The surface this binder covered was a stretch of helices, rich in aromatic side chains and bordered by loops, on a DinB family protein from an Armatimonadota bacterium. The binder, an 83-residue miniprotein, laid two helices across it. Every structure and binding effect I describe was computed, not measured.

The target: MNQTAFDPRTEVLERLGFTRHLFGADIKAMSHEDLSANCGGASRCGYDFLYELVGFFSLFAGLLTSGPSAIDGPQGEWVRAPQEFMDKDSAMKSLNEAADHFSAAIQNYKGDLFNDVFPSPVGPFTPLSMANLAVSHLMYHSGQLNYIQTVRGDVAFHWM

The starting binder: MTEKQIEALKIFHMMELYMMPIMGVLEEMGEYLKGSKDPEKVIENAKIMVEIILKHFNKALDEYLKALEEVIEELEEEEEEEE

Folding the sequences together gives this model.
């Protein structure tokens, strides 16, 4: 029986790439108006989710490349997109650049993916747990986008 | 791990991906319920999307169970060869 070495770095980066593609499909299906929609009050819109993801990827890329002392994290409230971020093409460009930076930081990380612990304002992480959380975070926000799509009359499942 | 075991793991991760957005749908439904004048419609929208996602999850689950059958057969063959 042949044995194949499991490489968690390659595996998680492949999953991250795939989930970025699925999230991108949900965004592609939404207009600027769809991404701006919310239910009022303190609720968030799709651009707020995109901005949070940009901050998430940037935080973890920074931890991996520059260490925790250079990082300033969230201050206890939900992340809100500034008005200048609320342009679909530029928001997605920013997200893809931040996600590429994070992916490269994981790919090039020379330490121990499993055992090196990075403290942060939002808790401790290993490089592997950062990448796994990125996958979960993208797909959670896809679900929020899927709800907004449904409310606005789009019941298609765009991952297909 | 063997190649069949790695393949089953990849299929499992794909199946897992279908479960993750359900929590996001329910979270957003919860936000829309706050102050809604039509909570029945808000809930119905969530049911529609969750049912769609679950349909895809069930298909992925069937694929995973088939992949597991191949891993089980592989392990049984190894036990027989080790006698």
């Amino acid at each position: 029986m042949n044995q194949t070495a499991f490489d968690p770095r390659t595996e998680v980066l492949e999953r991250l790439g795939f989930t970025r593609h699925l999230f991108g499909a949900d965004i592609k299906a939404m207009s600027h108006e769809d991404l701006s929609a919310n239910c009022g009050g303190a609720s968030r819109c799709g651009y707020d989710f995109l901005y949070e993801l940009v901050g998430f990827f940037s935080l973890f890329a920074g931890l991996l490349t520059s260490g925790p002392s250079a990082i300033d994290g969230p201050q206890g409230e939900w992340v809100r997109a500034p008005q200048e971020f609320m342009d679909k093409d530029s928001a997605m460009k920013s997200l893809n650049e931040a996600a590429d930076h994070f992916s490269a930081a994981i790919q090039n990380y020379k330490g121990d993916l499993f055992n090196d612990v990075f403290p942060s304002p939002v808790g401790p992480f290993t490089p592997l747990s950062m990448a796994n959380l990125a996958v979960s975070h993208l797909m959670y926000h896809s679900g929020q986008l899927n709800y907004i799509q449904t409310v606005r009359g789009d019941v298609a499942f765009h991952w297909m | 791990m063997t190649e069949k075991q790695i393949e089953a793991l990849k299929i499992f991760h794909m199946m897992e991906l279908y479960m993750m957005p359900i929590m996001g749908v329910l979270e957003e439904m919860g936000e829309y319920l706050k102050g809604s004048k039509d909570p029945e419609k808000v809930i119905e929208n969530a049911k529609i999307m969750v049912e769609i996602i679950l349909k895809h999850f069930n298909k992925a689950l069937d694929e995973y169970l088939k992949a597991l059958e191949e891993v089980i057969e592989e392990l049984e063959e190894e036990e027989e060869e080790e006698e």

Each mutant was compared with the parent sequence, meaning the best design up to that point.

We begin with Glu3 to Lys, Tyr18 to Glu and Tyr32 to Met, which together hurt predicted binding. On the first helix, Tyr18 had rested against the target's Phe157 and Trp159, whereas glutamate only grazed Trp159. Met32 kept the target's Cys39 and Tyr147 but lost Val151. Giving up aromatic packing plausibly explained the decline.

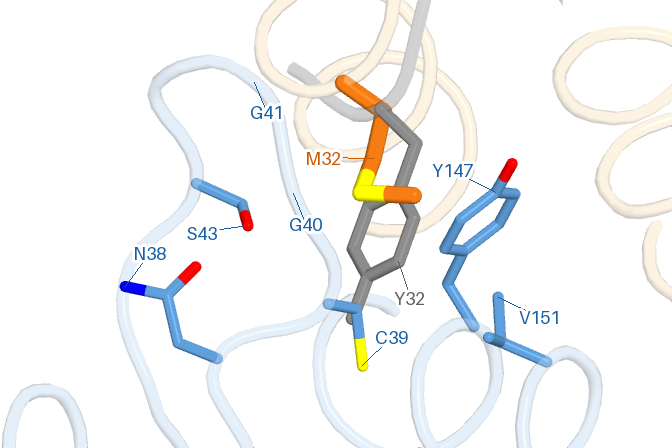
Tyr32 to Met near target Cys39, Tyr147 and Val151, with the old side chain gray, the new one orange and target residues blue. Each close-up shows one of several predicted models, with close polar atoms joined by dashes; some don't hold up in repeat predictions, and the text doesn't count them.

Once Met20 to Asp was introduced, the modelled interaction persisted about unaltered. This first-helix position lost the target's Val135, kept Ser136 and Met139, and gained a hydrogen bond to Ser136, perhaps an even trade.

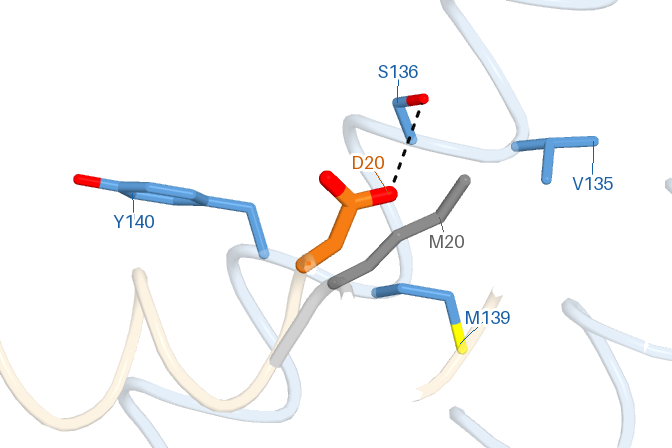
Met20 to Asp, with target Val135, Ser136 and Met139.

Next came Thr2 to Val, Val25 to Thr and Glu31 to Leu: a probable impairment, by prediction. Thr25 added a hydrogen bond to the target's Gly143 backbone, and Leu31 met its Ser43. But the binder's neighboring Met1 let go of the target's Gln3, Thr4 and Phe6, which may have outweighed those gains.

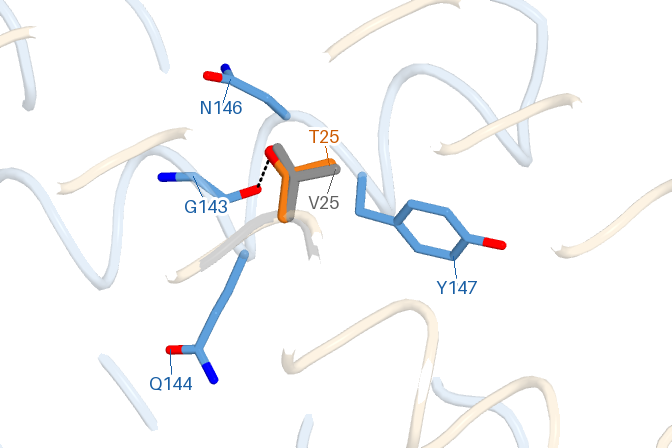
Val25 to Thr, with target Gly143 and Tyr147.

With Met23 to Trp, the binder was predicted to hold the target much as before. Both side chains leaned on the target's Tyr140, and the larger ring found no additional partner.

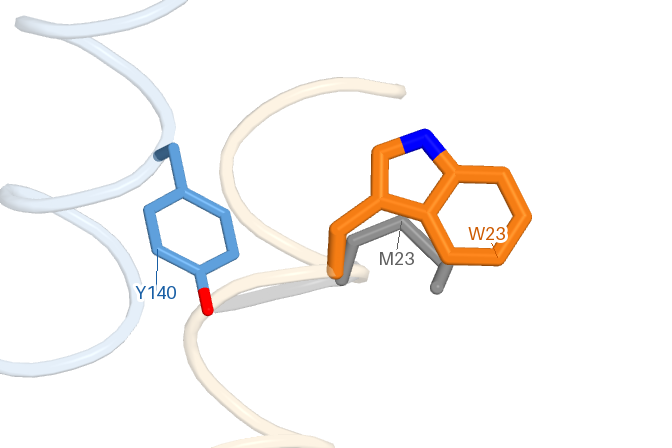
Met23 to Trp, with target Tyr140.

Together, Ile6 to Met, Asn45 to Tyr and Glu78 to Lys sharply decreased predicted affinity. On the second helix, Asn45 had fitted against the target's Tyr147, Thr150 and Val151; tyrosine lost Thr150. Lys78 left the target's first residue, Met6 shifted from its Thr4 to Phe6, and the binder's Met1 again came loose. No single swap could be blamed.

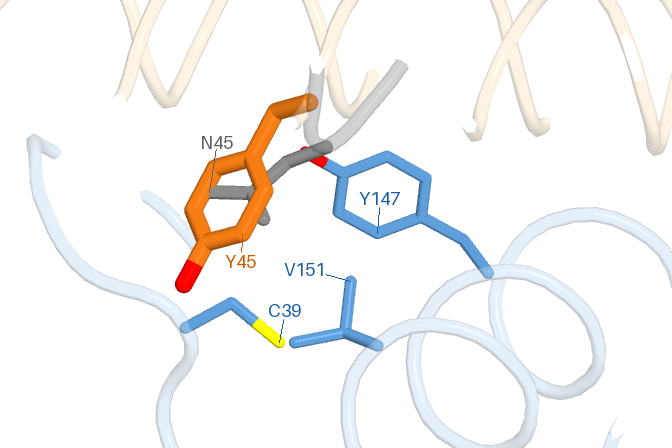
Asn45 to Tyr, with the old binder laid onto the new pose, near target Tyr147 and Val151.

Consider Pro21 to Gln. Relative to the parent sequence, predicted affinity was raised. Glutamine preserved proline's contact with the target's Trp159 and added a hydrogen bond to Asn146, while the binder's Met14 and Leu17 also settled against Trp159. Proline lacks the backbone hydrogen a helix needs, so replacing it may have improved both the first helix and its fit. This mutant became the parent sequence.

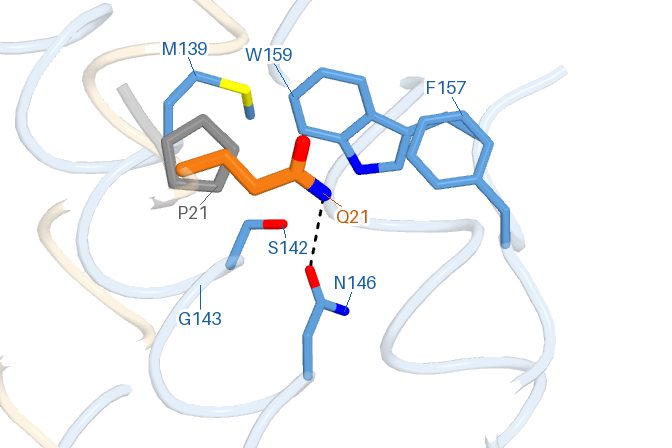
Pro21 to Gln, with target Asn146 and Trp159.

Binding was then evaluated for Gly24 to Phe, Glu28 to Val and Asn45 to Leu, which badly hurt the prediction. No reliable bound arrangement emerged, so the new contacts were unknown. Gly24 had sat close to the target's Tyr140, Gly143 and Gln144, where a phenyl ring might not fit, and valine could not replace Glu28's hydrogen bond to Gln144.

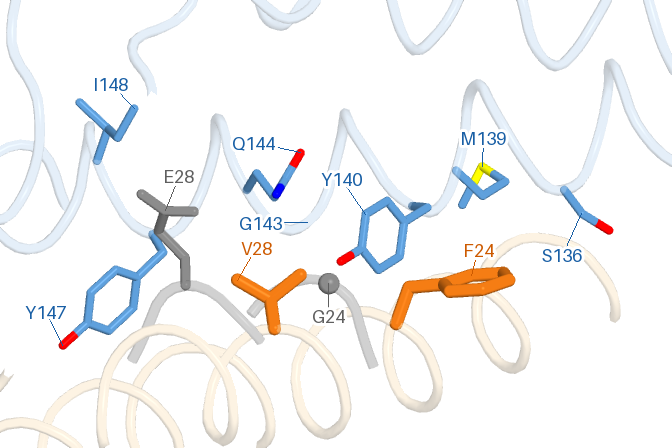
Glu28 to Val and Gly24 to Phe, with target Tyr140, Gly143 and Gln144.

Once Met1 to His, Tyr32 to Ile and Asn45 to Met were introduced, the computed interaction weakened greatly. Histidine lost Met1's hold on the target's N-terminal loop, and Ile32 fell short of the target's Val151. Met45 kept asparagine's partners, so the contacts pointed more toward the other swaps.

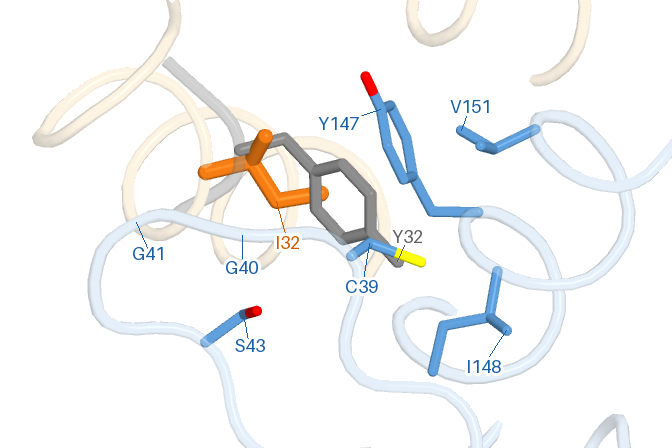
Tyr32 to Ile, with target Cys39, Tyr147 and Val151.

Then His56 to Tyr: a probable wash in the model. This second-helix ring stayed on the target's Phe157 and reached Met160, but the binder's Ile52 slipped off the target's Val155, possibly cancelling the gain.

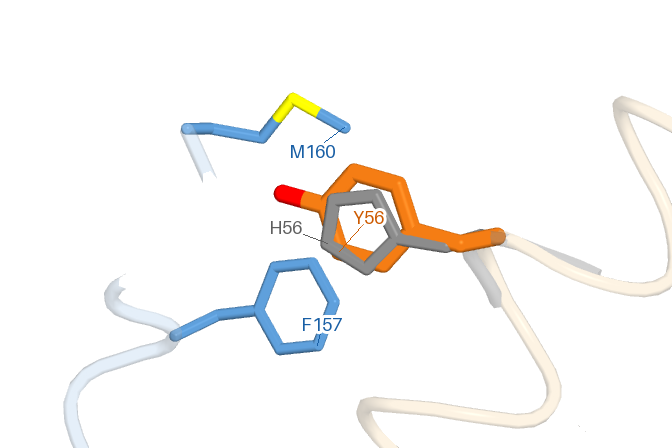
His56 to Tyr, with target Phe157 and Met160.

With Glu28 to Leu, the binder was expected to bind about as before. Leucine gave up the hydrogen bond to the target's Gln144 but kept the surrounding packing and reached the target's Phe49. The binder's Glu27 took over bonding to Gln144, which may have compensated.

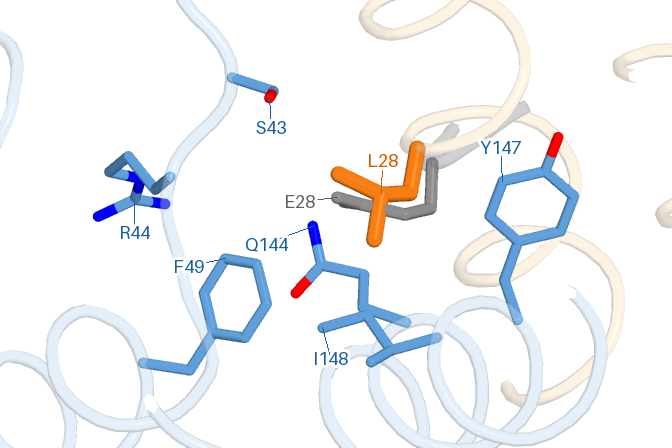
Glu28 to Leu, with target Phe49, Gln144 and Tyr147.

The combination of Met14 to Glu, Glu31 to His and Ala46 to Glu steeply decreased predicted affinity. Met14 had nestled against the target's Phe18 and Trp159, and Ala46 against Tyr147; the glutamates largely abandoned these rings. Aromatic faces generally make poor partners for carboxylates, and His31's new contacts with the target's Ala42 and Ser43 apparently could not compensate.

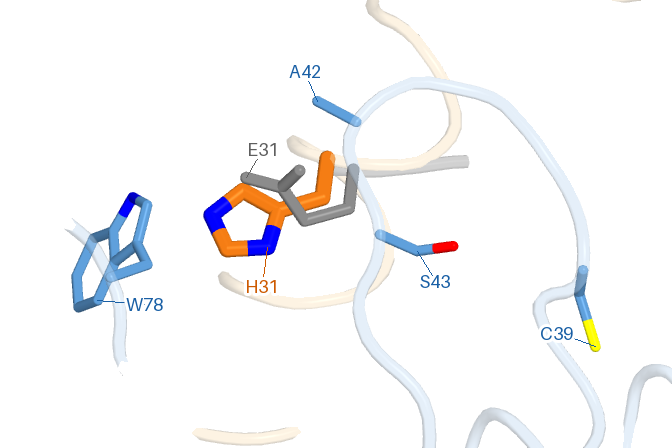
Glu31 to His, with target Ala42 and Ser43.

Now consider Leu17 to Val, Glu27 to Asp and Met49 to Arg. Predicted affinity was raised. Val17 kept the target's Met139 and Trp159 while releasing Phe18 and Thr19, and Asp27 preserved a hydrogen bond to Tyr140. On the second helix, Arg49 retained methionine's packing on the target's Asn146 and Val155, and added hydrogen bonds to Asn146, Thr150 and the backbone of Asp154 and Ala156. Arginine suits exposed backbone carbonyls, although its contribution was not isolated. All three swaps entered the parent sequence.

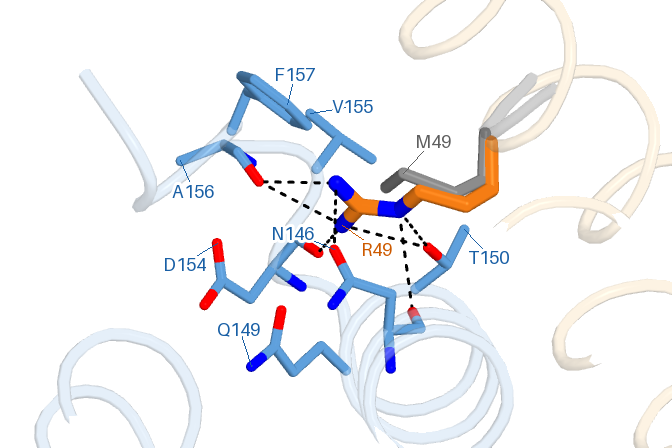
Met49 to Arg, with target Asn146, Thr150, Asp154, Val155 and Ala156.

Binding was evaluated for Glu28 to Lys, Tyr32 to His and Ala46 to Val, which hurt it in the model. Lys28 traded its hydrogen bond to the target's Gln144 for one to the Arg44 backbone, and His32 bonded to Tyr147 but lost Ile148. Val46 still touched Tyr147, yet the binder's Val25 and Val42 lost it, suggesting a disturbed fit around that ring.

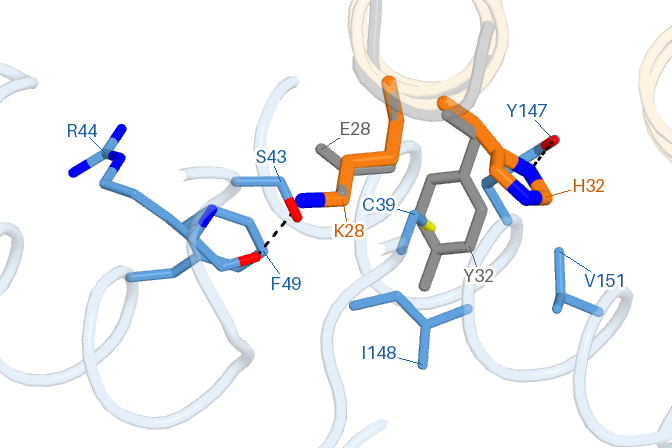
Glu28 to Lys and Tyr32 to His, with target Arg44, Tyr147 and Ile148.

Once Gly24 to His, Glu31 to Phe and Arg49 to Ser were introduced, the predicted interaction weakened dramatically. Serine still bonded to the target's Asn146 and Thr150 but was too short to reach the loop backbone or Val155. His24 and Phe31 found new target contacts, at Met139 and Trp78 among others, while the binder's Met1 detached. Lost reach and added bulk were both plausible causes.

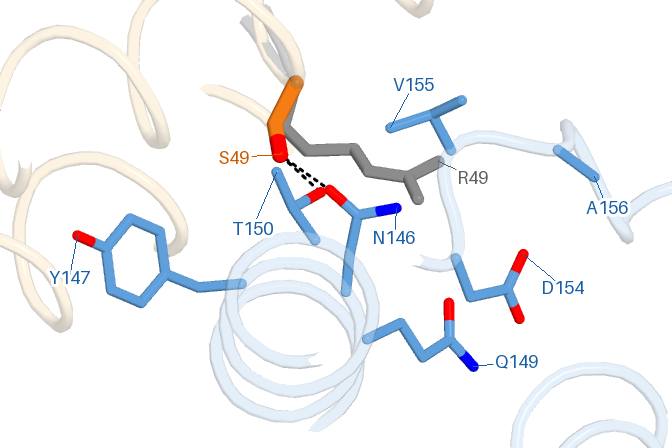
Arg49 to Ser, with target Asn146, Thr150 and Val155.

Arg49 to Tyr, on its own: a probable wash, as computed. Tyrosine kept the packing on the target's Asn146 and Val155, added Phe157, and of arginine's hydrogen bonds retained only the one to the Ala156 backbone. Positive charge therefore seemed dispensable here.

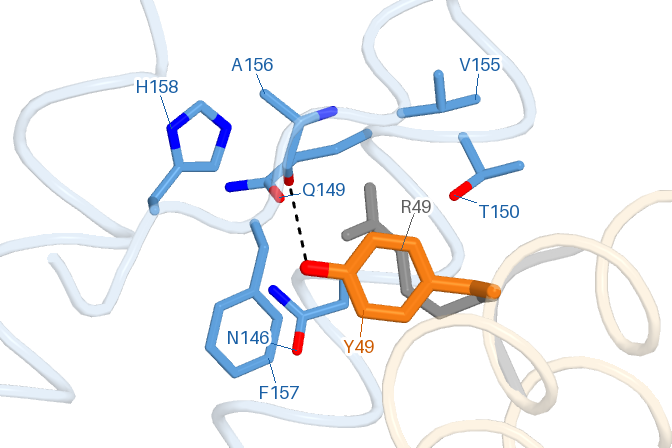
Arg49 to Tyr, with target Asn146, Val155, Ala156 and Phe157.

With Val42 to Thr, the binder was predicted to bind much as it had. This second-helix residue hydrogen-bonded to the target's Tyr147 through its backbone, which a similarly shaped side chain left intact.

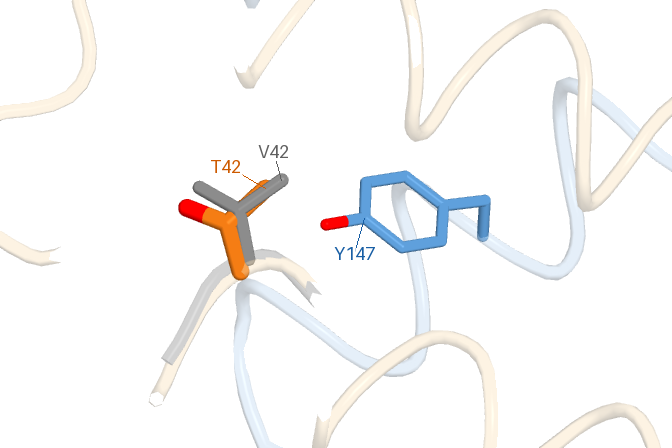
Val42 to Thr, with target Tyr147.

Within the second helix, Ile53 to Lys decreased predicted affinity. Isoleucine had only brushed the target's Phe157, and lysine gained a hydrogen bond to Asn146. However, the binder's His13 lost its bond to the target's Arg15, and Val25 left Tyr147. Placing a charge near Arg49 may have been costly, though the contacts did not settle it.

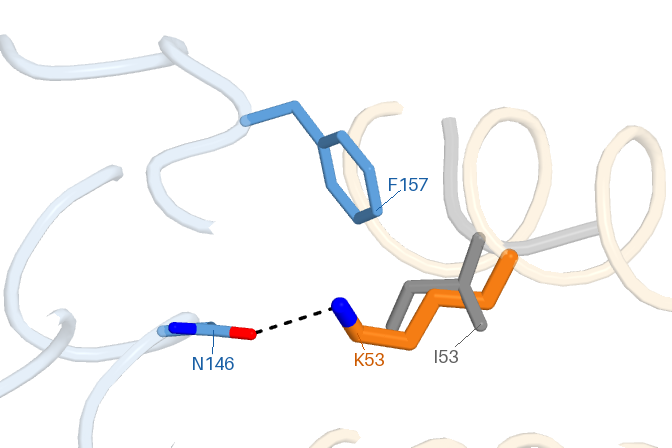
Ile53 to Lys, with target Asn146 and Phe157.

The best design overall thus carried Leu17 to Val, Pro21 to Gln, Glu27 to Asp and Met49 to Arg. It was predicted to bind far better than the start, with a confidently modelled interface.

Its sequence: MTEKQIEALKIFHMMEVYMMQIMGVLDEMGEYLKGSKDPEKVIENAKIRVEIILKHFNKALDEYLKALEEVIEELEEEEEEEE

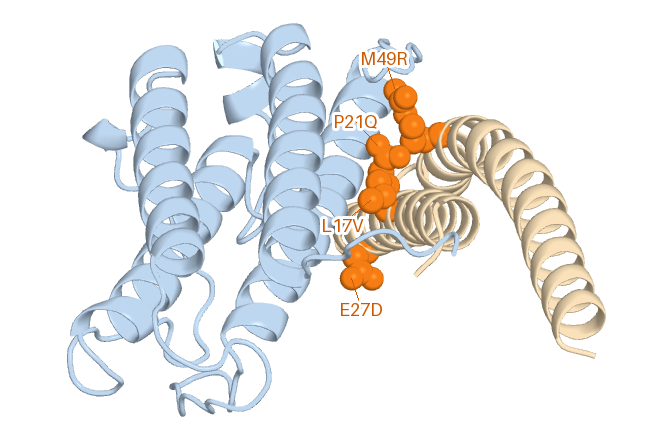
The final complex, target pale blue and binder pale orange, with side chains that differ from the start as orange spheres.

So what did this target want? The predictions favored nonpolar cover for its aromatic rings: the binder's Met14, Val17 and Tyr18 against target Phe18, Phe157 and Trp159, and the binder's Val25, Met29, Tyr32 and Ala46 around target Tyr147. They favored polar reach nearby, with glutamine at binder position 21 bonding to target Ser142 or Asn146, and a long side chain at binder position 49, arginine or tyrosine, able both to pack and to bond to the loop backbone. Binder positions 20, 23, 28, 42 and 56 each tolerated a substitution without clear gain.

The predictions argued against proline at binder position 21 and lysine at 53. More tentatively, since these changes came in groups, they discouraged acids facing the target's rings, bulk in place of Gly24, replacing Tyr32 or Asn45, and anything that loosened the binder's Met1 from the target's N-terminal loop.